Researcher: The target is bacterial 7,8-dihydroneopterin aldolase, with this sequence: MDRIRLVNMTFYGYHGVSAAEKETGRRFEVDCELAVDLAEAGKTDRLTNTIDYAAVYDLIAGIVQNTSFSLLEGLAATVATRVLEEFAVVEATIRVRKVVPPISGYVDYIEVEVTRRQTTPEKLLPPPDDHE

The starting design is this 75-residue minibinder: GRTEREIRELEELARESEADIRAARRKERELERAIREGRGDRAALERKKAHVAKNRRGAERSLRKKRQLIAEKRQ

The predicted pose of the binder on its target:
Amino acid sequence: MDRIRLVNMTFYGYHGVSAAEKETGRRFEVDCELAVDLAEAGKTDRLTNTIDYAAVYDLIAGIVQNTSFSLLEGLAATVATRVLEEFAVVEATIRVRKVVPPISGYVDYIEVEVTRRQTTPEKLLPPPDDHE
Amino acid sequence: GRTEREIRELEELARESEADIRAARRKERELERAIREGRGDRAALERKKAHVAKNRRGAERSLRKKRQLIAEKRQ
């Protein structure tokens, strides 16, 4: 299965359990990995035959920047579900990282990874030929 | 107590924002130099610079908010 990866997208968002995080925001890093059949795009070299990477980025940015989740799991799951709803992909894996300064040898970052699979097989069909 | 813990958390988040701003400014300078020297696709470099600047402005807004809350809690 072919893969498309948008790696280390950085956004400011208002996610977290603490009041400070929810009120003031902080930086988050996001990866999006899509399982998709790219055979037709590779043959035709046309945008209509592949996933619009900019549209995926815009969708993710909108969710991360305009919502507030207490848990990174909720944010990641929402992004994964929305990507599957909007794009013709077999599987979406979303990784969300909360990158914080070191705290006395604790951890460098916290990362949650969520994978969801397409449940609407019709979306995996090629779009109708509208070559005009 | 609780107020002191809240201030310490905000100070840690502020230091994170400060580091983010410094990193973004360095990246913007690197992109500006690449544009000046004609390296690569100028339109793509301008878009990358605009993206970094947008994130820097987000960090700056976040930092101002953190400093405001720290000052309020210290009253």

Modeller: All the structures and outcomes here are computed predictions, and none has been tested by experiment.

Researcher: What happens on changing glutamate 16 to arginine, in the binder's first helix?

Modeller: The modelled interaction gets much weaker, so the starting sequence remains the working design. Glu16 forms a salt bridge with the target's Arg26, whereas the mutant cannot be placed reliably. Putting one positive charge against another probably causes repulsion.

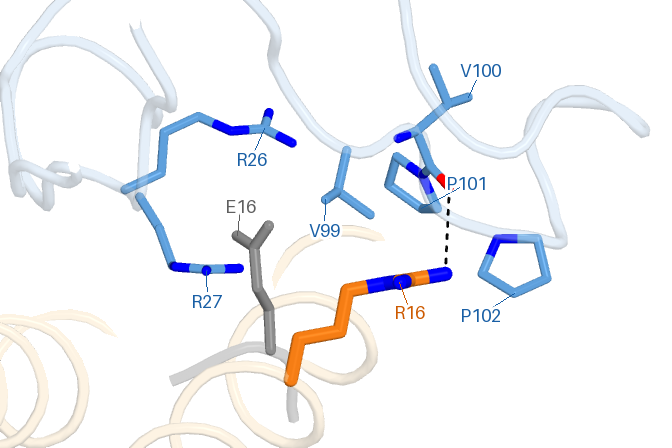
Glutamate 16 to arginine near target Arg26 and Arg27, with the old side chain gray, the new one orange and target residues blue. These views use one predicted model apiece and draw its polar contacts as dashes; the text goes by what most predictions agree on, which may be fewer bonds.

Researcher: And lysine 66 to alanine, in the second helix?

Modeller: This is predicted to bind more tightly and becomes the working design. Lysine rests against target Thr24 and hydrogen-bonds to the Gly25 backbone, while alanine only grazes Thr24. However, binder Leu13 now reaches target Glu21, and binder Ser62 meets target Tyr12. A shorter side chain may let the helices settle better.

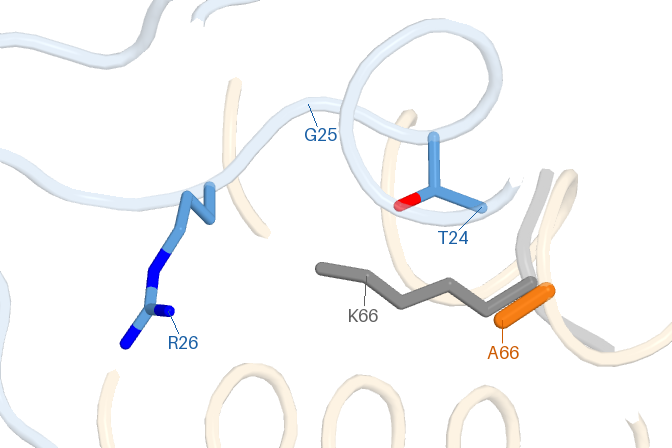
Lysine 66 to alanine beside target Thr24 and Gly25.

Researcher: How about leucine 10 to lysine, glutamate 12 to glycine and leucine 69 to asparagine together?

Modeller: The calculation strongly disfavors them, and they are dropped. Beforehand, Leu10 lies against target Ala20 and Leu69 against target Glu23, while Glu12 has no lasting partner. Afterwards, no dependable arrangement emerges. Lost nonpolar packing or a first helix loosened by glycine could be responsible.

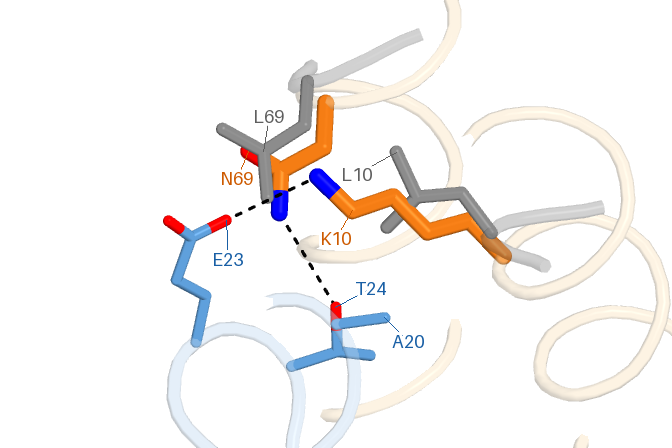
Leucine 10 to lysine and leucine 69 to asparagine, with target Ala20, Glu23 and Thr24.

Researcher: What does leucine 13 to alanine do?

Modeller: Predicted binding is far weaker, so leucine stays. From the first helix it nestles against target Ala20, Glu21 and Arg26, but with alanine the binder's placement becomes uncertain. A lone methyl group probably cannot fill that space.

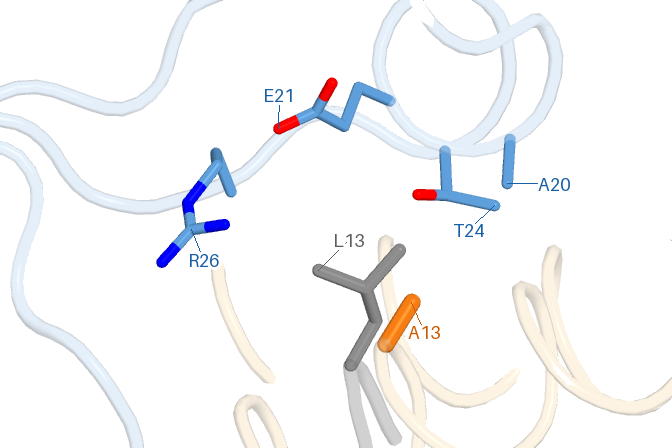
Leucine 13 to alanine among target Ala20, Glu21 and Arg26.

Researcher: What about lysine 65 to arginine, on the second helix?

Modeller: The modelled interaction is essentially unchanged, and the working design keeps lysine. Both residues lean on target Thr24. Arginine adds a salt bridge to target Glu23, but surface charge pairs often gain little because water competes for them.

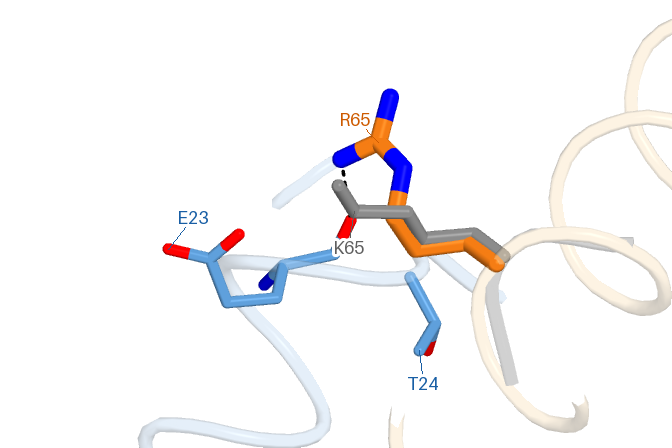
Lysine 65 to arginine beside target Glu23 and Thr24.

Researcher: This round combines glutamate 12 to histidine, histidine 51 to asparagine and leucine 69 to lysine. How does it fare?

Modeller: It is predicted to bind more weakly and is set aside. His12 gains contact with target Pro101, Asn51 preserves the hydrogen bond to target Tyr57, and Lys69 adds a salt bridge to its packing against target Glu23. Binder Leu13 loses target Glu21, but the contacts offer no clear explanation or single culprit.

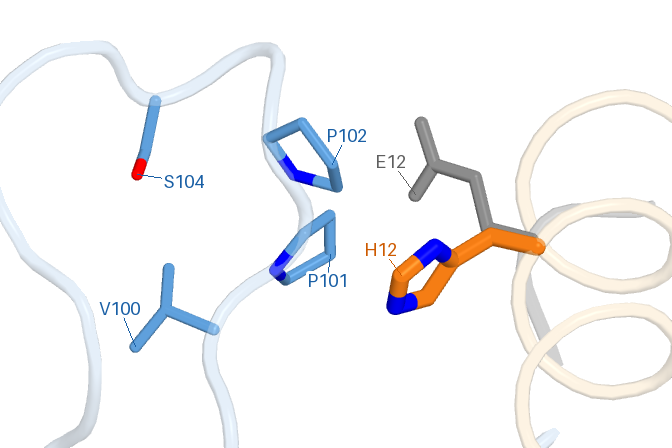
Glutamate 12 to histidine near target Val100, Pro101 and Pro102.

Researcher: And glutamate 16 to tryptophan, serine 17 to asparagine and asparagine 55 to methionine?

Modeller: The calculation shows no real preference, so none is kept. Trp16 trades the salt bridge for nonpolar contact with target Val99 and Val100, and position 17 loses its faint touch on target Tyr12. Met55 replaces a hydrogen bond to the target's Thr10 backbone with packing across Thr10, Phe11, Tyr12 and Arg27. New hydrogen bonds form nearby, but binder Glu9 and Leu10 let go of target Ala20. Gains and losses may cancel.

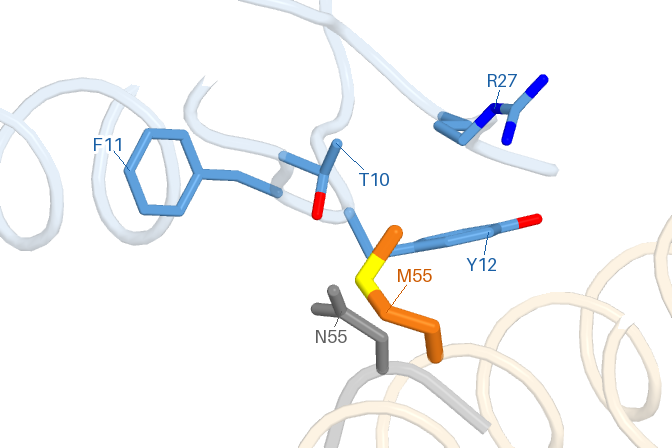
Asparagine 55 to methionine with target Thr10, Phe11, Tyr12 and Arg27.

Researcher: What comes of serine 17 to alanine, histidine 51 to glutamine and glycine 58 to alanine?

Modeller: The modelled interaction gets stronger, and all three enter the working design. Position 17 still just brushes target Tyr12, and Gln51 gives up the hydrogen bond to target Tyr57. On the second helix, Ala58 sits against Tyr12, which glycine hardly reached. That packing and alanine's preference for helices are plausible contributors, though this round cannot separate the mutations.

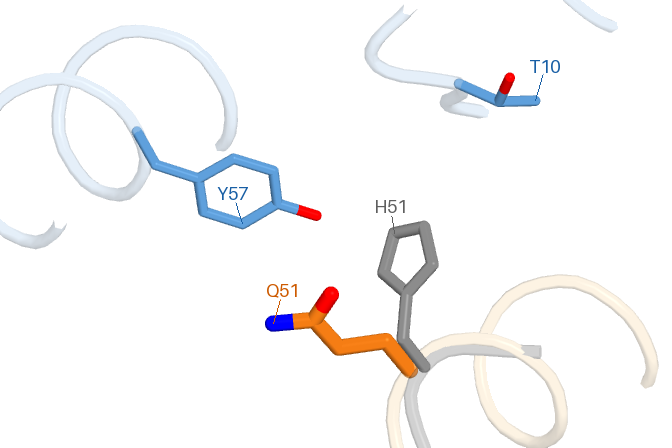
Histidine 51 to glutamine near target Thr10 and Tyr57.

Researcher: How about alanine 59 to glutamate, on the second helix?

Modeller: It is heavily disfavored by the calculation, so alanine remains. Either residue contacts target Tyr12, but with glutamate, binder Asp20 loses its hydrogen bond and packing there, while binder Ser62 gains a hydrogen bond to the tyrosine. The larger, negative side chain may crowd or repel Asp20.

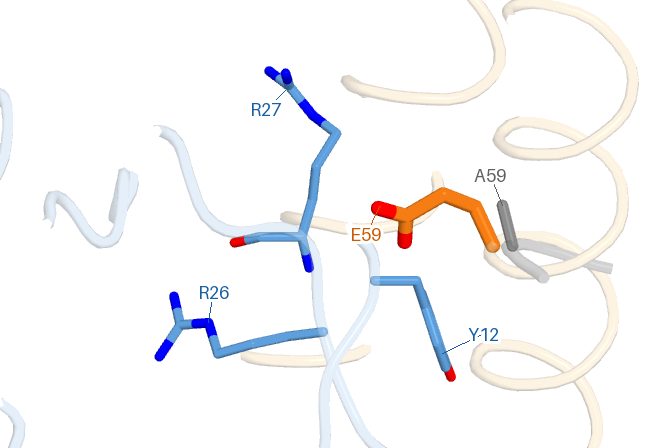
Alanine 59 to glutamate with target Tyr12, Arg26 and Arg27.

Researcher: What happens with alanine 66 to serine?

Modeller: The calculation favors it, and it joins the working design. Serine, like alanine, only skims target Thr24. Further along the helix, binder Gln51 gains packing with target Phe11 and a hydrogen bond to target Gln65, while binder Ser62 leaves target Tyr12. A small shift of the helix might explain the gain, since the local contact does not.

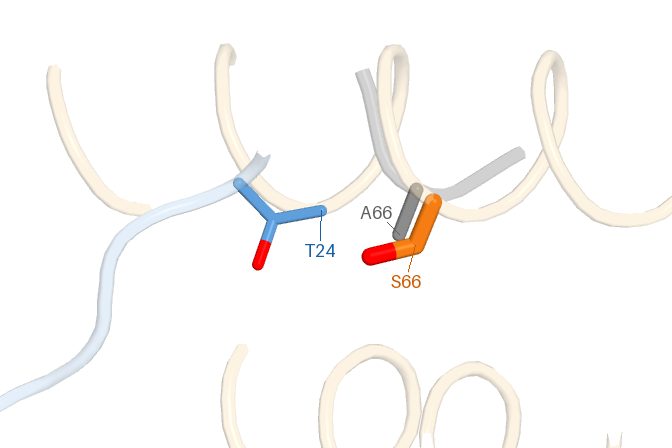
Alanine 66 to serine beside target Thr24.

Researcher: And arginine 2 to glutamine, arginine 15 to alanine and alanine 24 to phenylalanine, all in the first helix?

Modeller: Predicted binding stays about level, and they are not carried forward. Positions 2 and 15 have no steady partner before or after. The binder's new Phe24 reaches target Thr10 and Tyr12, which alanine did not, yet the extra contact brings no evident benefit.

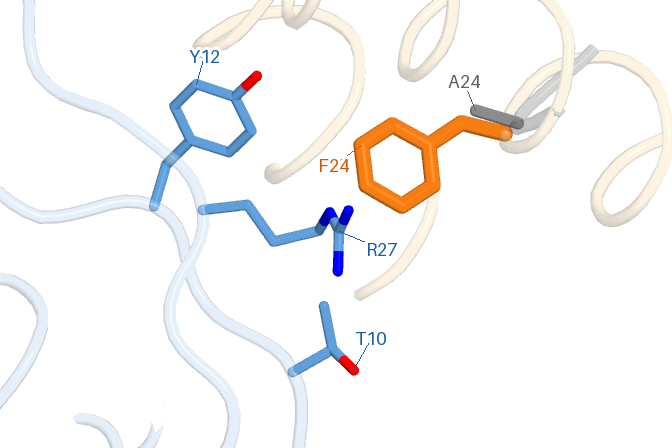
Alanine 24 to phenylalanine near target Thr10, Tyr12 and Arg27.

Researcher: What does aspartate 20 to asparagine do, in that same helix?

Modeller: The modelled interaction weakens, so aspartate is retained. Asp20 hydrogen-bonds to target Tyr12, forms a salt bridge with target Arg27 and lies against both. Asparagine keeps only the hydrogen bond. Since their shapes are similar, the negative charge probably matters.

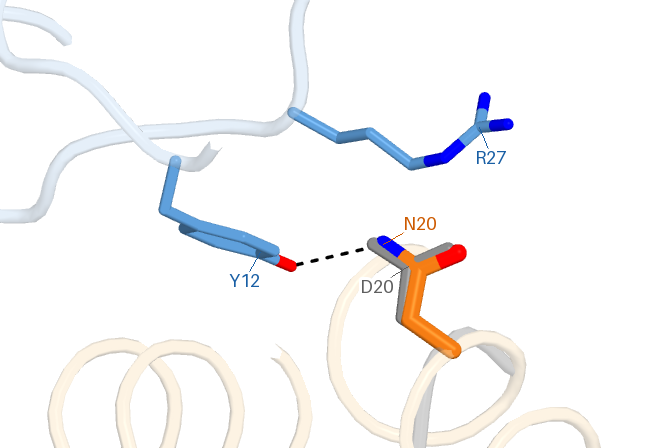
Aspartate 20 to asparagine beside target Tyr12 and Arg27.

Researcher: How do glutamate 9 to arginine, glutamate 16 to arginine and alanine 17 to glycine fare together?

Modeller: That variant is predicted to bind far more weakly and is discarded. Originally, Glu9 hydrogen-bonds to target Ser18, Glu16 pairs with target Arg26, and Ala17 grazes target Tyr12. Now the binder sits differently: Arg9 meets target Met1 and Asp37, Arg16 lies by the like-charged target Arg117, and Gly17 has no stable contact. The charge reversals may spoil the original fit, consistent with the result for Arg16 alone.

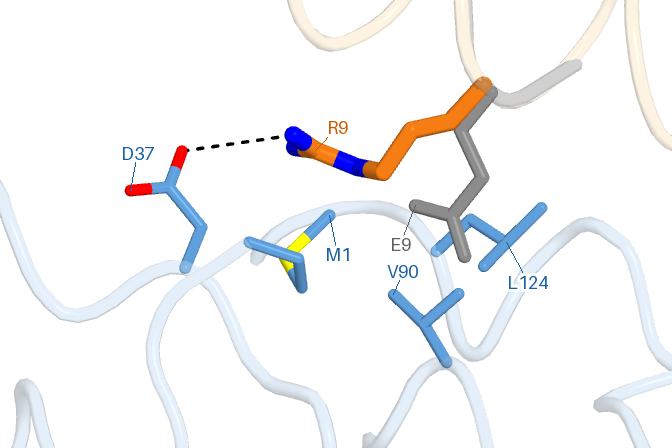
Glutamate 9 to arginine near target Met1 and Asp37, with the old binder laid onto the new pose.

Researcher: What about glutamate 18 to lysine?

Modeller: It makes no appreciable difference to predicted binding, and glutamate stays. Neither residue engages the target from this first-helix position, which probably explains why reversing the charge is tolerated.

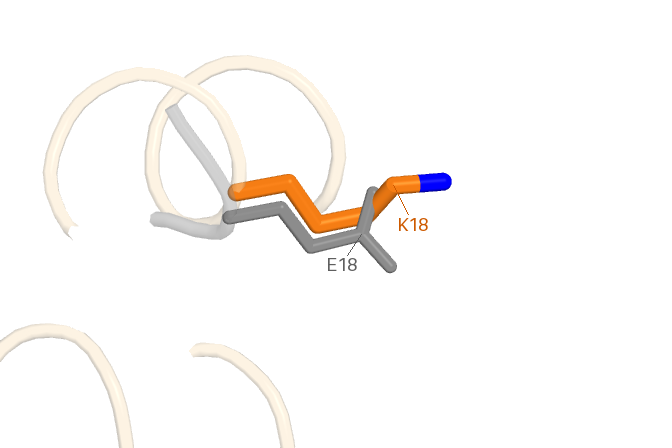
Glutamate 18 to lysine, with no target residue close enough to draw.

Researcher: And arginine 2 to glutamine, glutamate 32 to aspartate and glutamate 60 to glutamine?

Modeller: The modelled interaction is much the same, so the working design stands. The first two sit on the first helix and the third on the second, and none holds a contact with the target in either form.

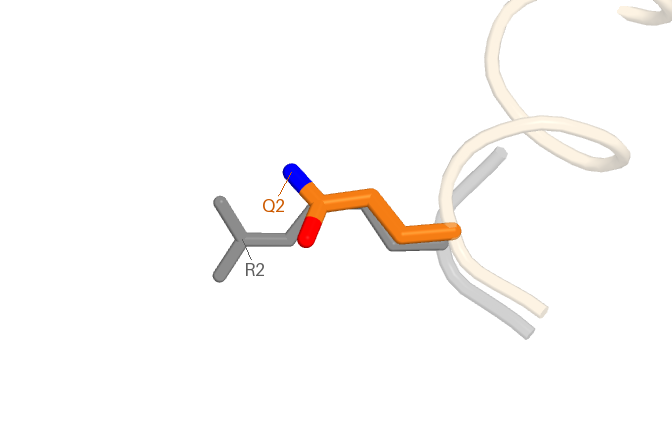
Arginine 2 to glutamine, with no target residue within drawing range.

Researcher: What happens with leucine 13 to valine?

Modeller: The modelled interaction becomes much weaker, and leucine is kept. Leucine fits against target Ala20 and Arg26, whereas valine scarcely reaches Thr24, Gly25 and Arg26. Binder Ser62 regains target Tyr12 without rescuing it. Together with the alanine result, this suggests that being nonpolar is insufficient and leucine's reach matters.

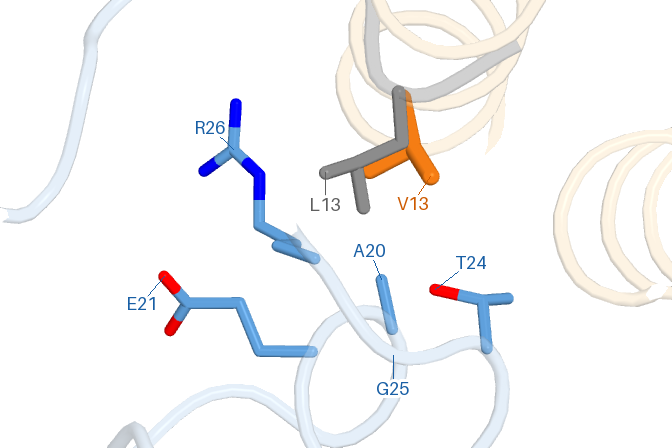
Leucine 13 to valine among target Ala20, Thr24, Gly25 and Arg26.

Researcher: How does glutamate 60 to glutamine do alone?

Modeller: The calculation is indifferent to it, and it is not adopted. Neither side chain makes a lasting target contact, so this charge appears unimportant to the interface.

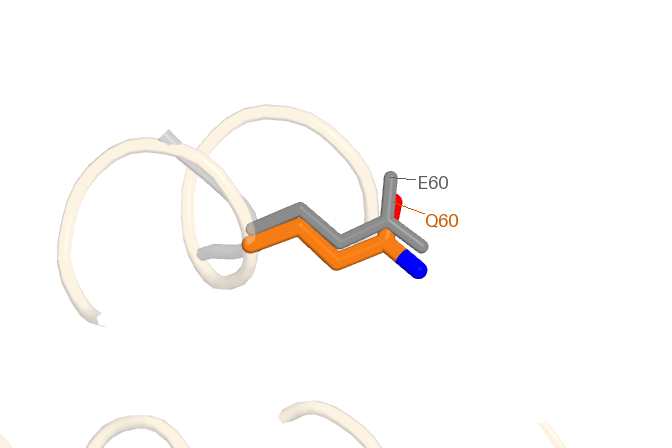
Glutamate 60 to glutamine, with no target residue near enough to show.

Researcher: And alanine 58 to glycine?

Modeller: This is predicted to bind more weakly, so alanine stays. Packing against target Tyr12 fades to a light touch, although binder Ser62 returns to that ring. The reversal isolates one of the three mutations adopted together and supports a contribution from Ala58, perhaps through packing, helix stability or both.

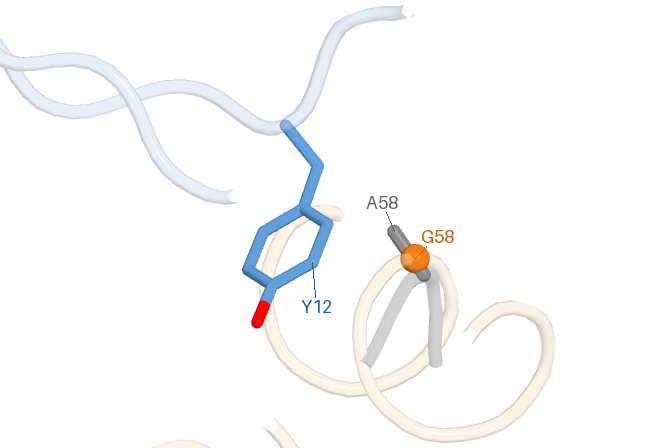
Alanine 58 to glycine beside target Tyr12.

Researcher: Which design is best overall?

Modeller: The working design carrying serine 17 to alanine, histidine 51 to glutamine, glycine 58 to alanine and lysine 66 to serine. It is predicted to bind far more tightly than the start, with a confidently modelled interface.

Its sequence is: GRTEREIRELEELAREAEADIRAARRKERELERAIREGRGDRAALERKKAQVAKNRRAAERSLRKSRQLIAEKRQ

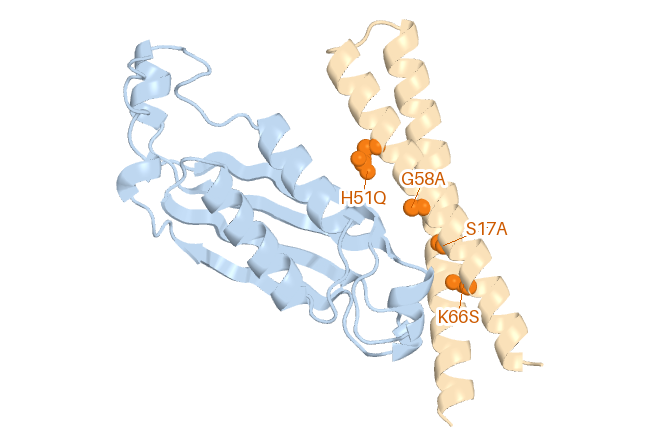
The final complex, with the target pale blue, the binder pale orange and side chains that differ from the start as orange spheres.

Researcher: What does this target want from a binder?

Modeller: On the first helix, the predictions favor leucine at 13 against target Ala20 and Arg26, and acidic residues at 16 and 20 facing target Arg26 and Arg27. Asp20 also hydrogen-bonds to target Tyr12. Tryptophan at 16 is tolerated in one combination, so that salt bridge may be replaceable. Binder Glu9 and Leu10 help cover target Ala20, though neither is changed alone.

On the second helix, they favor alanines at 58 and 59 against target Tyr12, and a small residue at 66, with serine ahead of alanine. Binder Asn55 and Ser62 hydrogen-bond to the target's backbone, Gln51 meets target Phe11 and Gln65, and binder Lys65 and Leu69 rest on target Thr24 and Glu23, respectively.

The predictions argue against shortening binder Leu13, putting arginine at 16, neutralizing Asp20, or placing glycine at 58 or glutamate at 59. Mutations confined to positions away from the interface change little, and an added contact does not by itself mean tighter predicted binding.